# Mutating a minibinder against a DeoR/GlpR family regulator

The target comes from a DeoR/GlpR family DNA-binding transcription regulator of Bacillaceae and may represent a single domain.

Target sequence: MWVDILFTSAYAFNLKDGLTDFSYYEVELKRKMVSVSNKIIALLDHSKMDKSSIATFAKTEEIDLLITDKEPTTEIIQYFHDEGKNLEIAK

Starting minibinder, 90 residues: MRRLRAAFVLSGGVSPIKPRDLLPALPIRKLYFEVDEDEDLESLIRILEVAALRFVREAFGPEVEVRVVRSRPRRDERGRRVVEILLEVR

In the starting model, the binder's first strand pairs through backbone hydrogen bonds with target residues Ile5 to Ser9. Its first helix covers a hydrophobic surface formed by target Phe7, Leu43, Leu65 and Ile67, bordered by the acidic Asp45, Asp69 and Glu88. Every structure and outcome here is computed, not measured. Each mutant is made from and compared with the template, the best design so far.

## Ile47Phe and Val50Arg

In the binder's helix, Ile47 sits against target Leu43, Asp45, Ile67, Thr68 and Asp69, while Val50 meets target Ile67, Glu88 and Ala90. The mutant ranks far worse. It cannot be placed reliably on the target, perhaps because an aromatic ring and a long charged side chain fit poorly where compact hydrophobic groups sat.

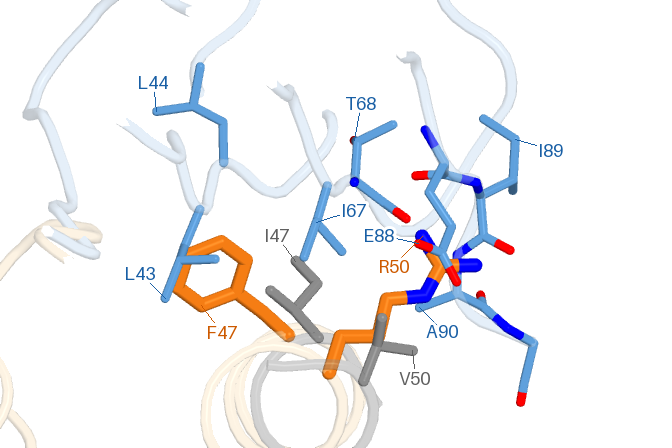
Ile47Phe and Val50Arg are laid onto the template's pose, with old side chains gray, new ones orange and target residues, including Leu43, Ile67 and Glu88, blue. Each close-up shows one of several predicted models, with close polar atoms joined by dashes; the description keeps to bonds found in a majority of the models.

## Ala6Leu and Ile47His

Ala6, in the binder's first strand, only grazes target Val3, Ile5 and Phe7, whereas Ile47 nestles against target Leu43 and Ile67. These mutations are predicted to diminish binding greatly, and no dependable bound structure emerges. Polar histidine may suit the hydrophobic surface badly, though Leu6 could contribute.

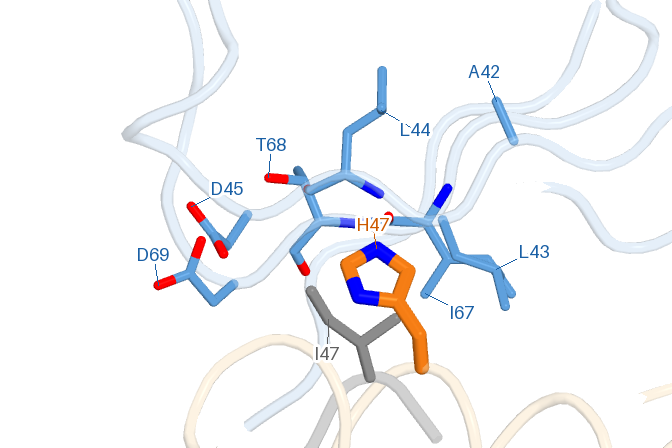
Ile47His is overlaid on the template's pose near target Leu43, Asp45 and Ile67.

## Arg46Thr, Ile47Val and Phe55Gln

Along the binder's helix, Arg46 forms a salt bridge with target Asp69, Ile47 covers target Leu43 and Ile67, and Phe55 rests on target Phe7. The mutant ranks far worse, and its placement is uncertain. Losing hydrophobic surface and a charge pair together is a plausible cause.

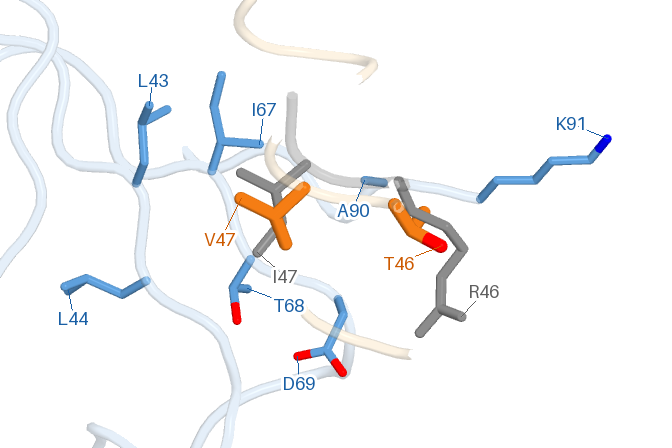
Ile47Val and Arg46Thr appear with target Leu43, Ile67, Asp69 and Lys91.

## Ser11Gly, Ile28Glu and Leu44Met

Binder loop residue Ser11 brushes target Ser9 and Glu26. Ile28, in the third strand, and Leu44, in the helix, have no consistent target contact. This mutant ranks better and becomes the template.

Gly11 keeps the same light contacts, and Met44 just reaches target Leu43 and Asp45. The strand pairing also adjusts: binder Leu4 gives up its backbone hydrogen bonds, while Arg5 gains one to target Asp4. Glycine may relax the loop, but no single mutation can take the credit.

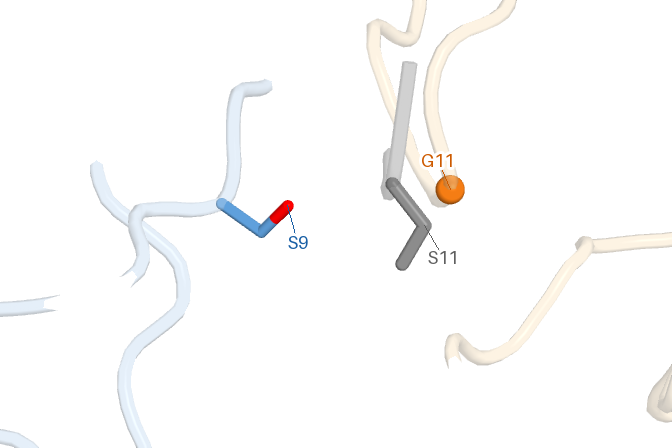
Ser11Gly is shown beside target Ser9.

## Phe8Trp and Ala51Arg

Binder Phe8, from the first strand, and Ala51, from the helix, both contact target Phe7, and Ala51 also meets target Leu43. Enlarging both is predicted to diminish binding sharply. The model finds no convincing arrangement, probably because there is little room here for extra bulk or a buried charge.

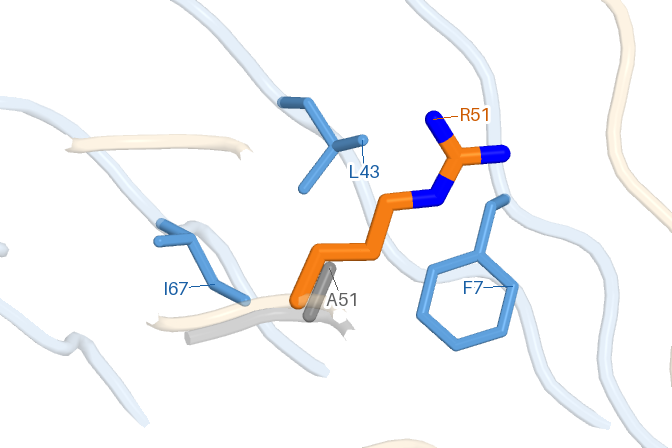
Ala51Arg is shown with target Phe7, Leu43 and Ile67.

## Ala6Ile and Val9Arg

In the binder's first strand, Ala6 now touches target Ile5. Val9 makes backbone hydrogen bonds with target Phe7 and Ser9 and leans against target Lys30 and Met33. The mutant ranks worse.

The binder shifts, and neither new residue holds a steady contact. Arginine may be too long for the valine's space, and target Lys30 could repel it.

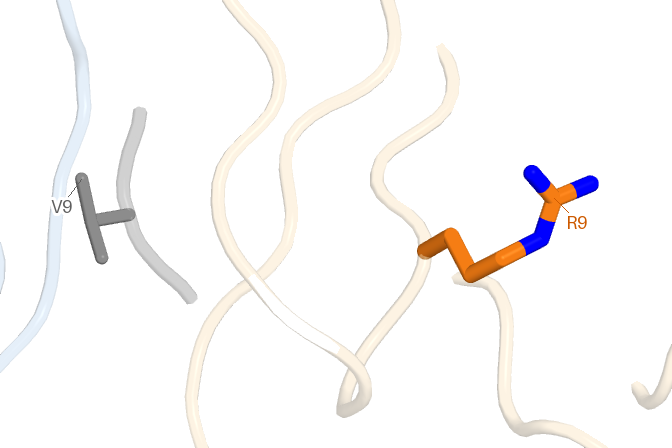
Val9Arg is shown with the old binder laid onto the new pose and no target residue close enough to draw.

## Arg3Lys and Asp38Tyr

Both positions lie in binder loops: Arg3 skims target Asp4, and Asp38 forms a salt bridge with target Lys48. The ranking is essentially unchanged, so the template stays. Lys3 behaves like the arginine, while Tyr38 lies against target Tyr11, Phe22 and Lys48. Binder Glu39 takes over the salt bridge, which may help even out the exchange.

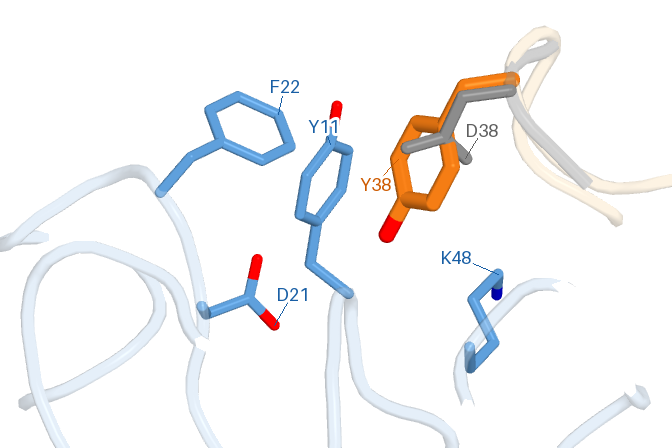
Asp38Tyr appears among target Tyr11, Asp21, Phe22 and Lys48.

## Ser43Lys and Met44Lys

In the binder's helix, Ser43 hydrogen-bonds to target Asp69, and Met44 lightly touches target Leu43 and Asp45. The two lysines are predicted to diminish binding.

Lys43 lies along target Asp45, His46 and Asp69 without the hydrogen bond, Lys44 only grazes target Ser9 and Leu43, and binder Arg46 loses its salt bridge. Neither lysine forms a charge pair, so the cost of partly burying them may go unpaid.

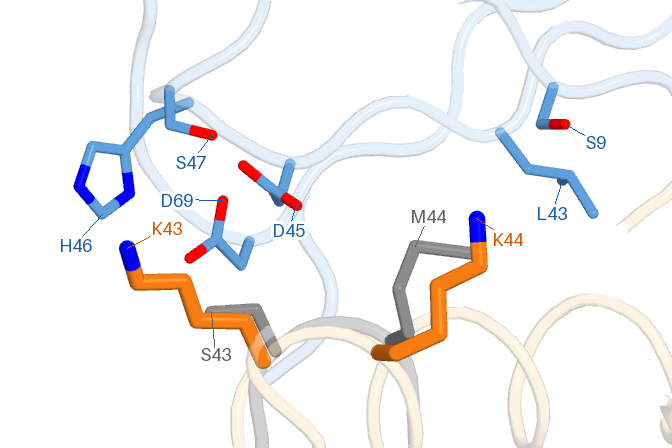
Ser43Lys and Met44Lys are shown with target Leu43, Asp45, His46 and Asp69.

## Val14Ala, Ser43Tyr and Phe55Tyr

Binder loop residue Val14 contacts target Leu29 and Met33. In the helix, Ser43 bonds to target Asp69 and Phe55 meets target Phe7. The mutant ranks about level with the template and is not kept.

Ala14 loses its contacts, Tyr43 rests on target Asp45 and His46, and Tyr55 stays on target Phe7. Binder Gly11 gains hydrogen bonds to target Ser9 and Lys30, so gains may offset losses. The Arg46 salt bridge disappears here too, suggesting that its loss alone does not explain the previous result.

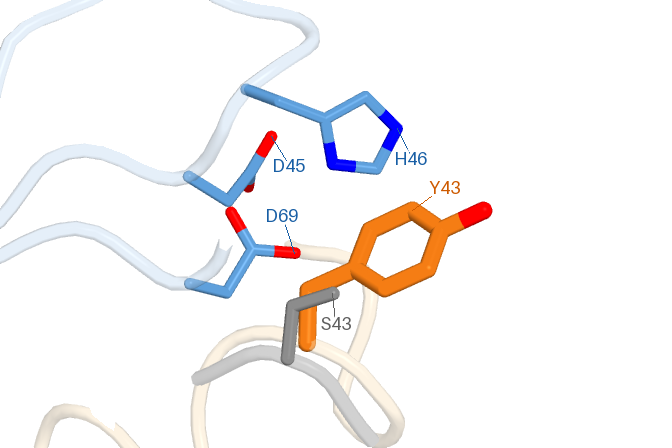
Ser43Tyr is shown beside target Asp45, His46 and Asp69.

## Glu39Pro, Ile47Leu and Arg54Lys

Binder loop residue Glu39 has faint contacts with target Ser9, Asp45 and Lys48. Ile47 occupies its site on target Leu43 and Ile67, and Arg54 touches target Leu65 while pairing with Glu88. The mutant ranks far worse and has no trustworthy bound model. Leucine's different branching may spoil the fit, although proline could distort the loop and lysine could weaken the salt bridge.

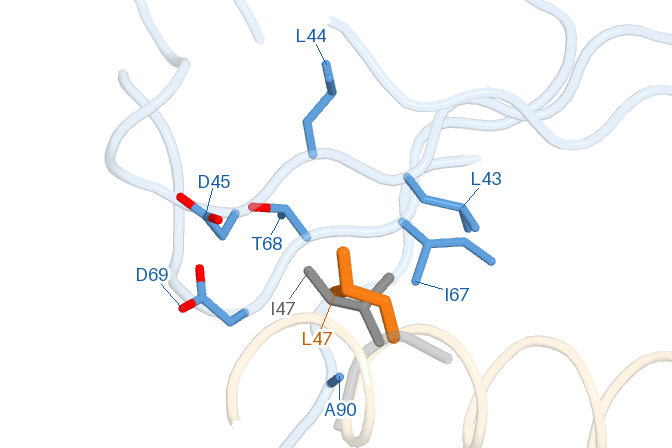
Ile47Leu appears with target Leu43, Asp45, Ile67 and Asp69.

## Pro16Glu, Phe33Ile and Arg74Met

These residues lie in the binder's second, third and fourth strands, respectively, and none contacts the target consistently. The mutations are predicted to boost binding and enter the template.

The new residues make no steady contacts either. Elsewhere, binder Ala6 now meets target Phe7, and binder Val9 and Leu10 engage target Thr8. Replacing proline, which lacks a backbone NH, may regularize the sheet, but the three effects cannot be separated.

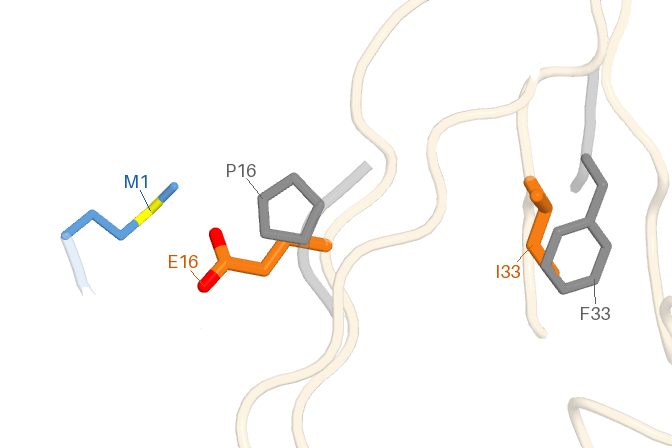
Pro16Glu and Phe33Ile are shown with target Met1.

## Leu4Phe, Arg54Gln and Phe55Leu

Binder Leu4, just before the first strand, touches target Asp4. Arg54 contacts target Leu65 and Glu88, and Phe55 contacts target Phe7. Predicted binding hardly changes, and the template is retained.

Phe4 adds a contact with target Ile5, Gln54 keeps target Leu65 but loses the salt bridge, and Leu55 still reaches target Phe7. In this combination, that salt bridge appears dispensable.

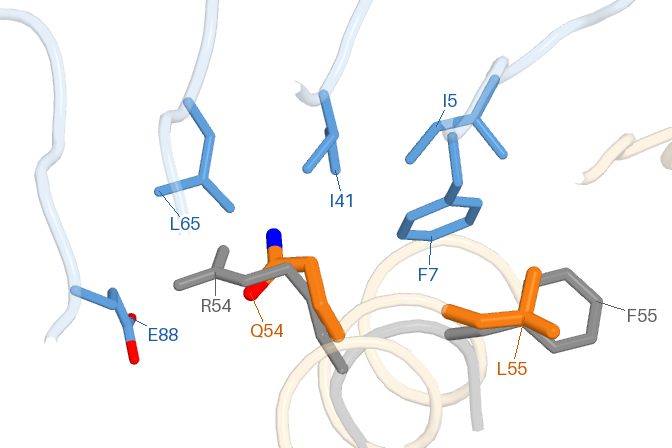
Arg54Gln and Phe55Leu appear with target Phe7, Leu65 and Glu88.

## Pro27Gly and Arg29Lys

Binder Pro27 sits in the loop leading into the third strand, which holds Arg29. Neither makes lasting contact with the target. The mutant ranks far better and becomes the template.

Gly27 and Lys29 also stay off the interface. Two like-charge encounters disappear, binder Asp36 with target Glu26 and binder Arg54 with target Lys39. A freer loop may let the fold settle differently, but the contacts do not explain so large a gain.

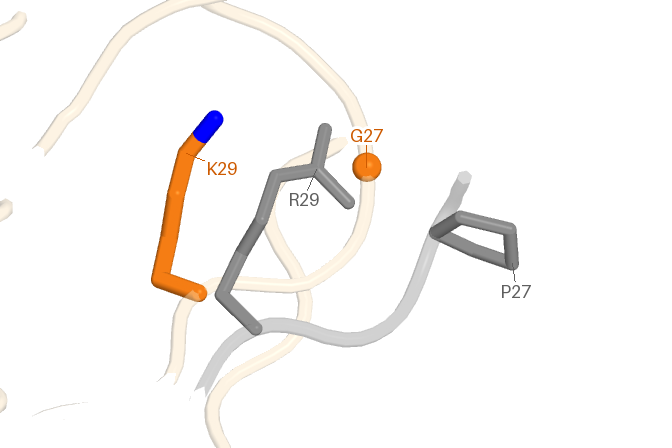
Pro27Gly and Arg29Lys are shown with no target residue near enough to draw.

## Arg3His, Val14Phe and Ile47Tyr

Binder Arg3 brushes target Asp4, Val14 meets target Leu29 and Met33, and Ile47 spans target Leu43, Asp45 and Ile67 to Asp69. A large loss of binding is predicted.

His3 remains peripheral, and Phe14 contacts target Met1 and Met33. Tyr47 lies against target Leu43 to Asp45 and hydrogen-bonds to the Asp45 backbone, but leaves Ile67, Thr68 and Asp69. The new bond probably cannot make up for abandoning that side of the site.

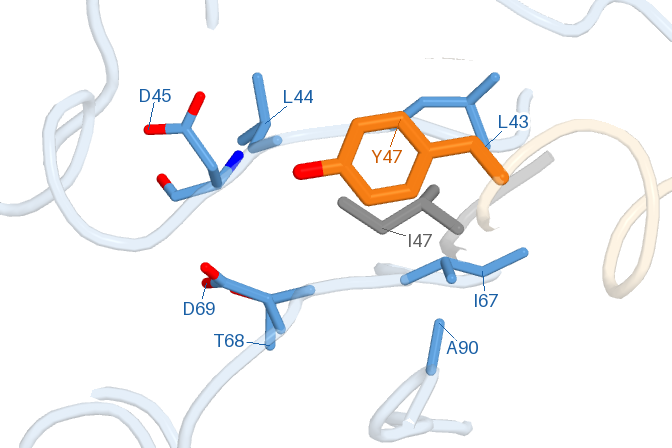
Ile47Tyr is shown among target Leu43, Leu44, Asp45 and Ile67.

## Leu10Lys and Glu16Gln

Binder Leu10, just past the first strand, rests against target Thr8, Ser9 and Leu43, while Glu16 scarcely reaches target Met1. The mutant ranks worse.

Gln16 keeps that faint contact, but Lys10 only grazes target Ser9, and binder Val9 loses hydrogen bonds to target Thr8 and Ser9. The leucine likely holds down this end of the strand pairing.

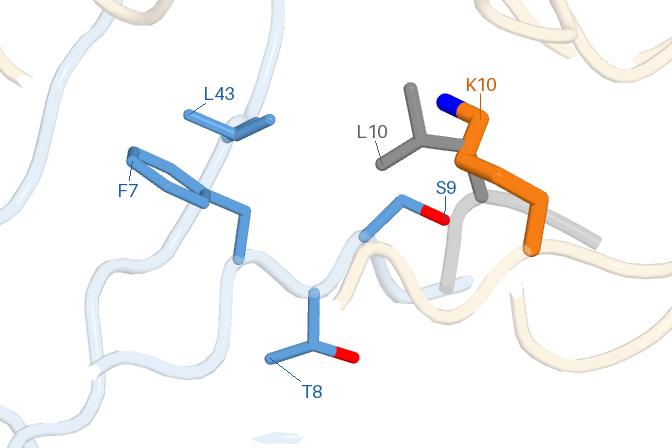
Leu10Lys appears with target Phe7, Thr8, Ser9 and Leu43.

## Arg3Asn, Leu10Asn and Ile47Thr

Binder Arg3 lies loosely by target Asp4. Leu10 and Ile47 both touch target Leu43, with Ile47 extending to target Asp45 and Ile67 to Asp69. This mutant ranks far worse.

Asn3 changes little, Asn10 only skims target Ser9, Leu29 and Lys30, and Thr47 retains just target Leu43 and Ile67. The polar replacements at positions 10 and 47 probably cover the hydrophobic surface too poorly.

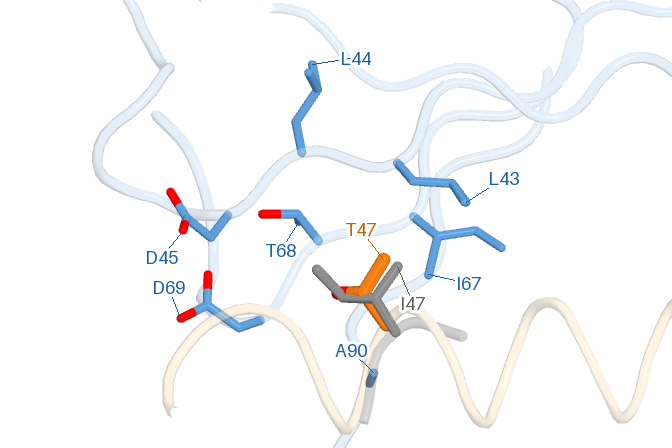
Ile47Thr is shown with target Leu43, Asp45, Ile67 and Asp69.

## The resulting design and what the target favors

The best design carries Ser11Gly, Pro16Glu, Pro27Gly, Ile28Glu, Arg29Lys, Phe33Ile, Leu44Met and Arg74Met. It ranks far better than the start, and its interface is predicted with confidence.

Final sequence: MRRLRAAFVLGGGVSEIKPRDLLPALGEKKLYIEVDEDEDLESMIRILEVAALRFVREAFGPEVEVRVVRSRPMRDERGRRVVEILLEVR

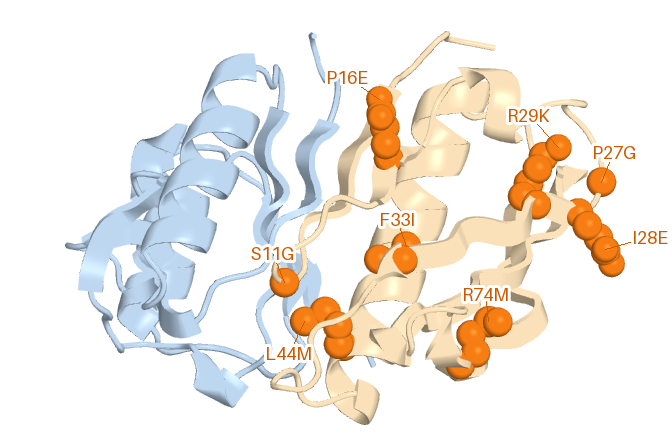
The final complex shows the target in pale blue, the binder in pale orange and the side chains that differ from the start as orange spheres.

The predictions favor a binder strand whose residues 5, 7 and 9 pair with the target backbone from Asp4 to Ser9, supported by hydrophobic Phe8, Val9 and Leu10. In the binder's helix, they favor Ile47, compact Val50 and small Ala51 over the target's hydrophobic patch of Phe7, Leu43 and Ile67. Every mutant lacking Ile47 ranks far worse, even with valine or leucine there, although each also carries other mutations.

The rim appears more tolerant: tyrosine at binder position 38, 43 or 55, leucine at 55 and glutamine at 54 all occur in mutants that rank level. The predictions disfavor combinations that put positive charges at binder positions 9, 10, 43, 44, 50 or 51. The gains come from positions with little or no target contact, so the favored approach is to preserve the strand pairing and hydrophobic center while varying the loops and strands that support them.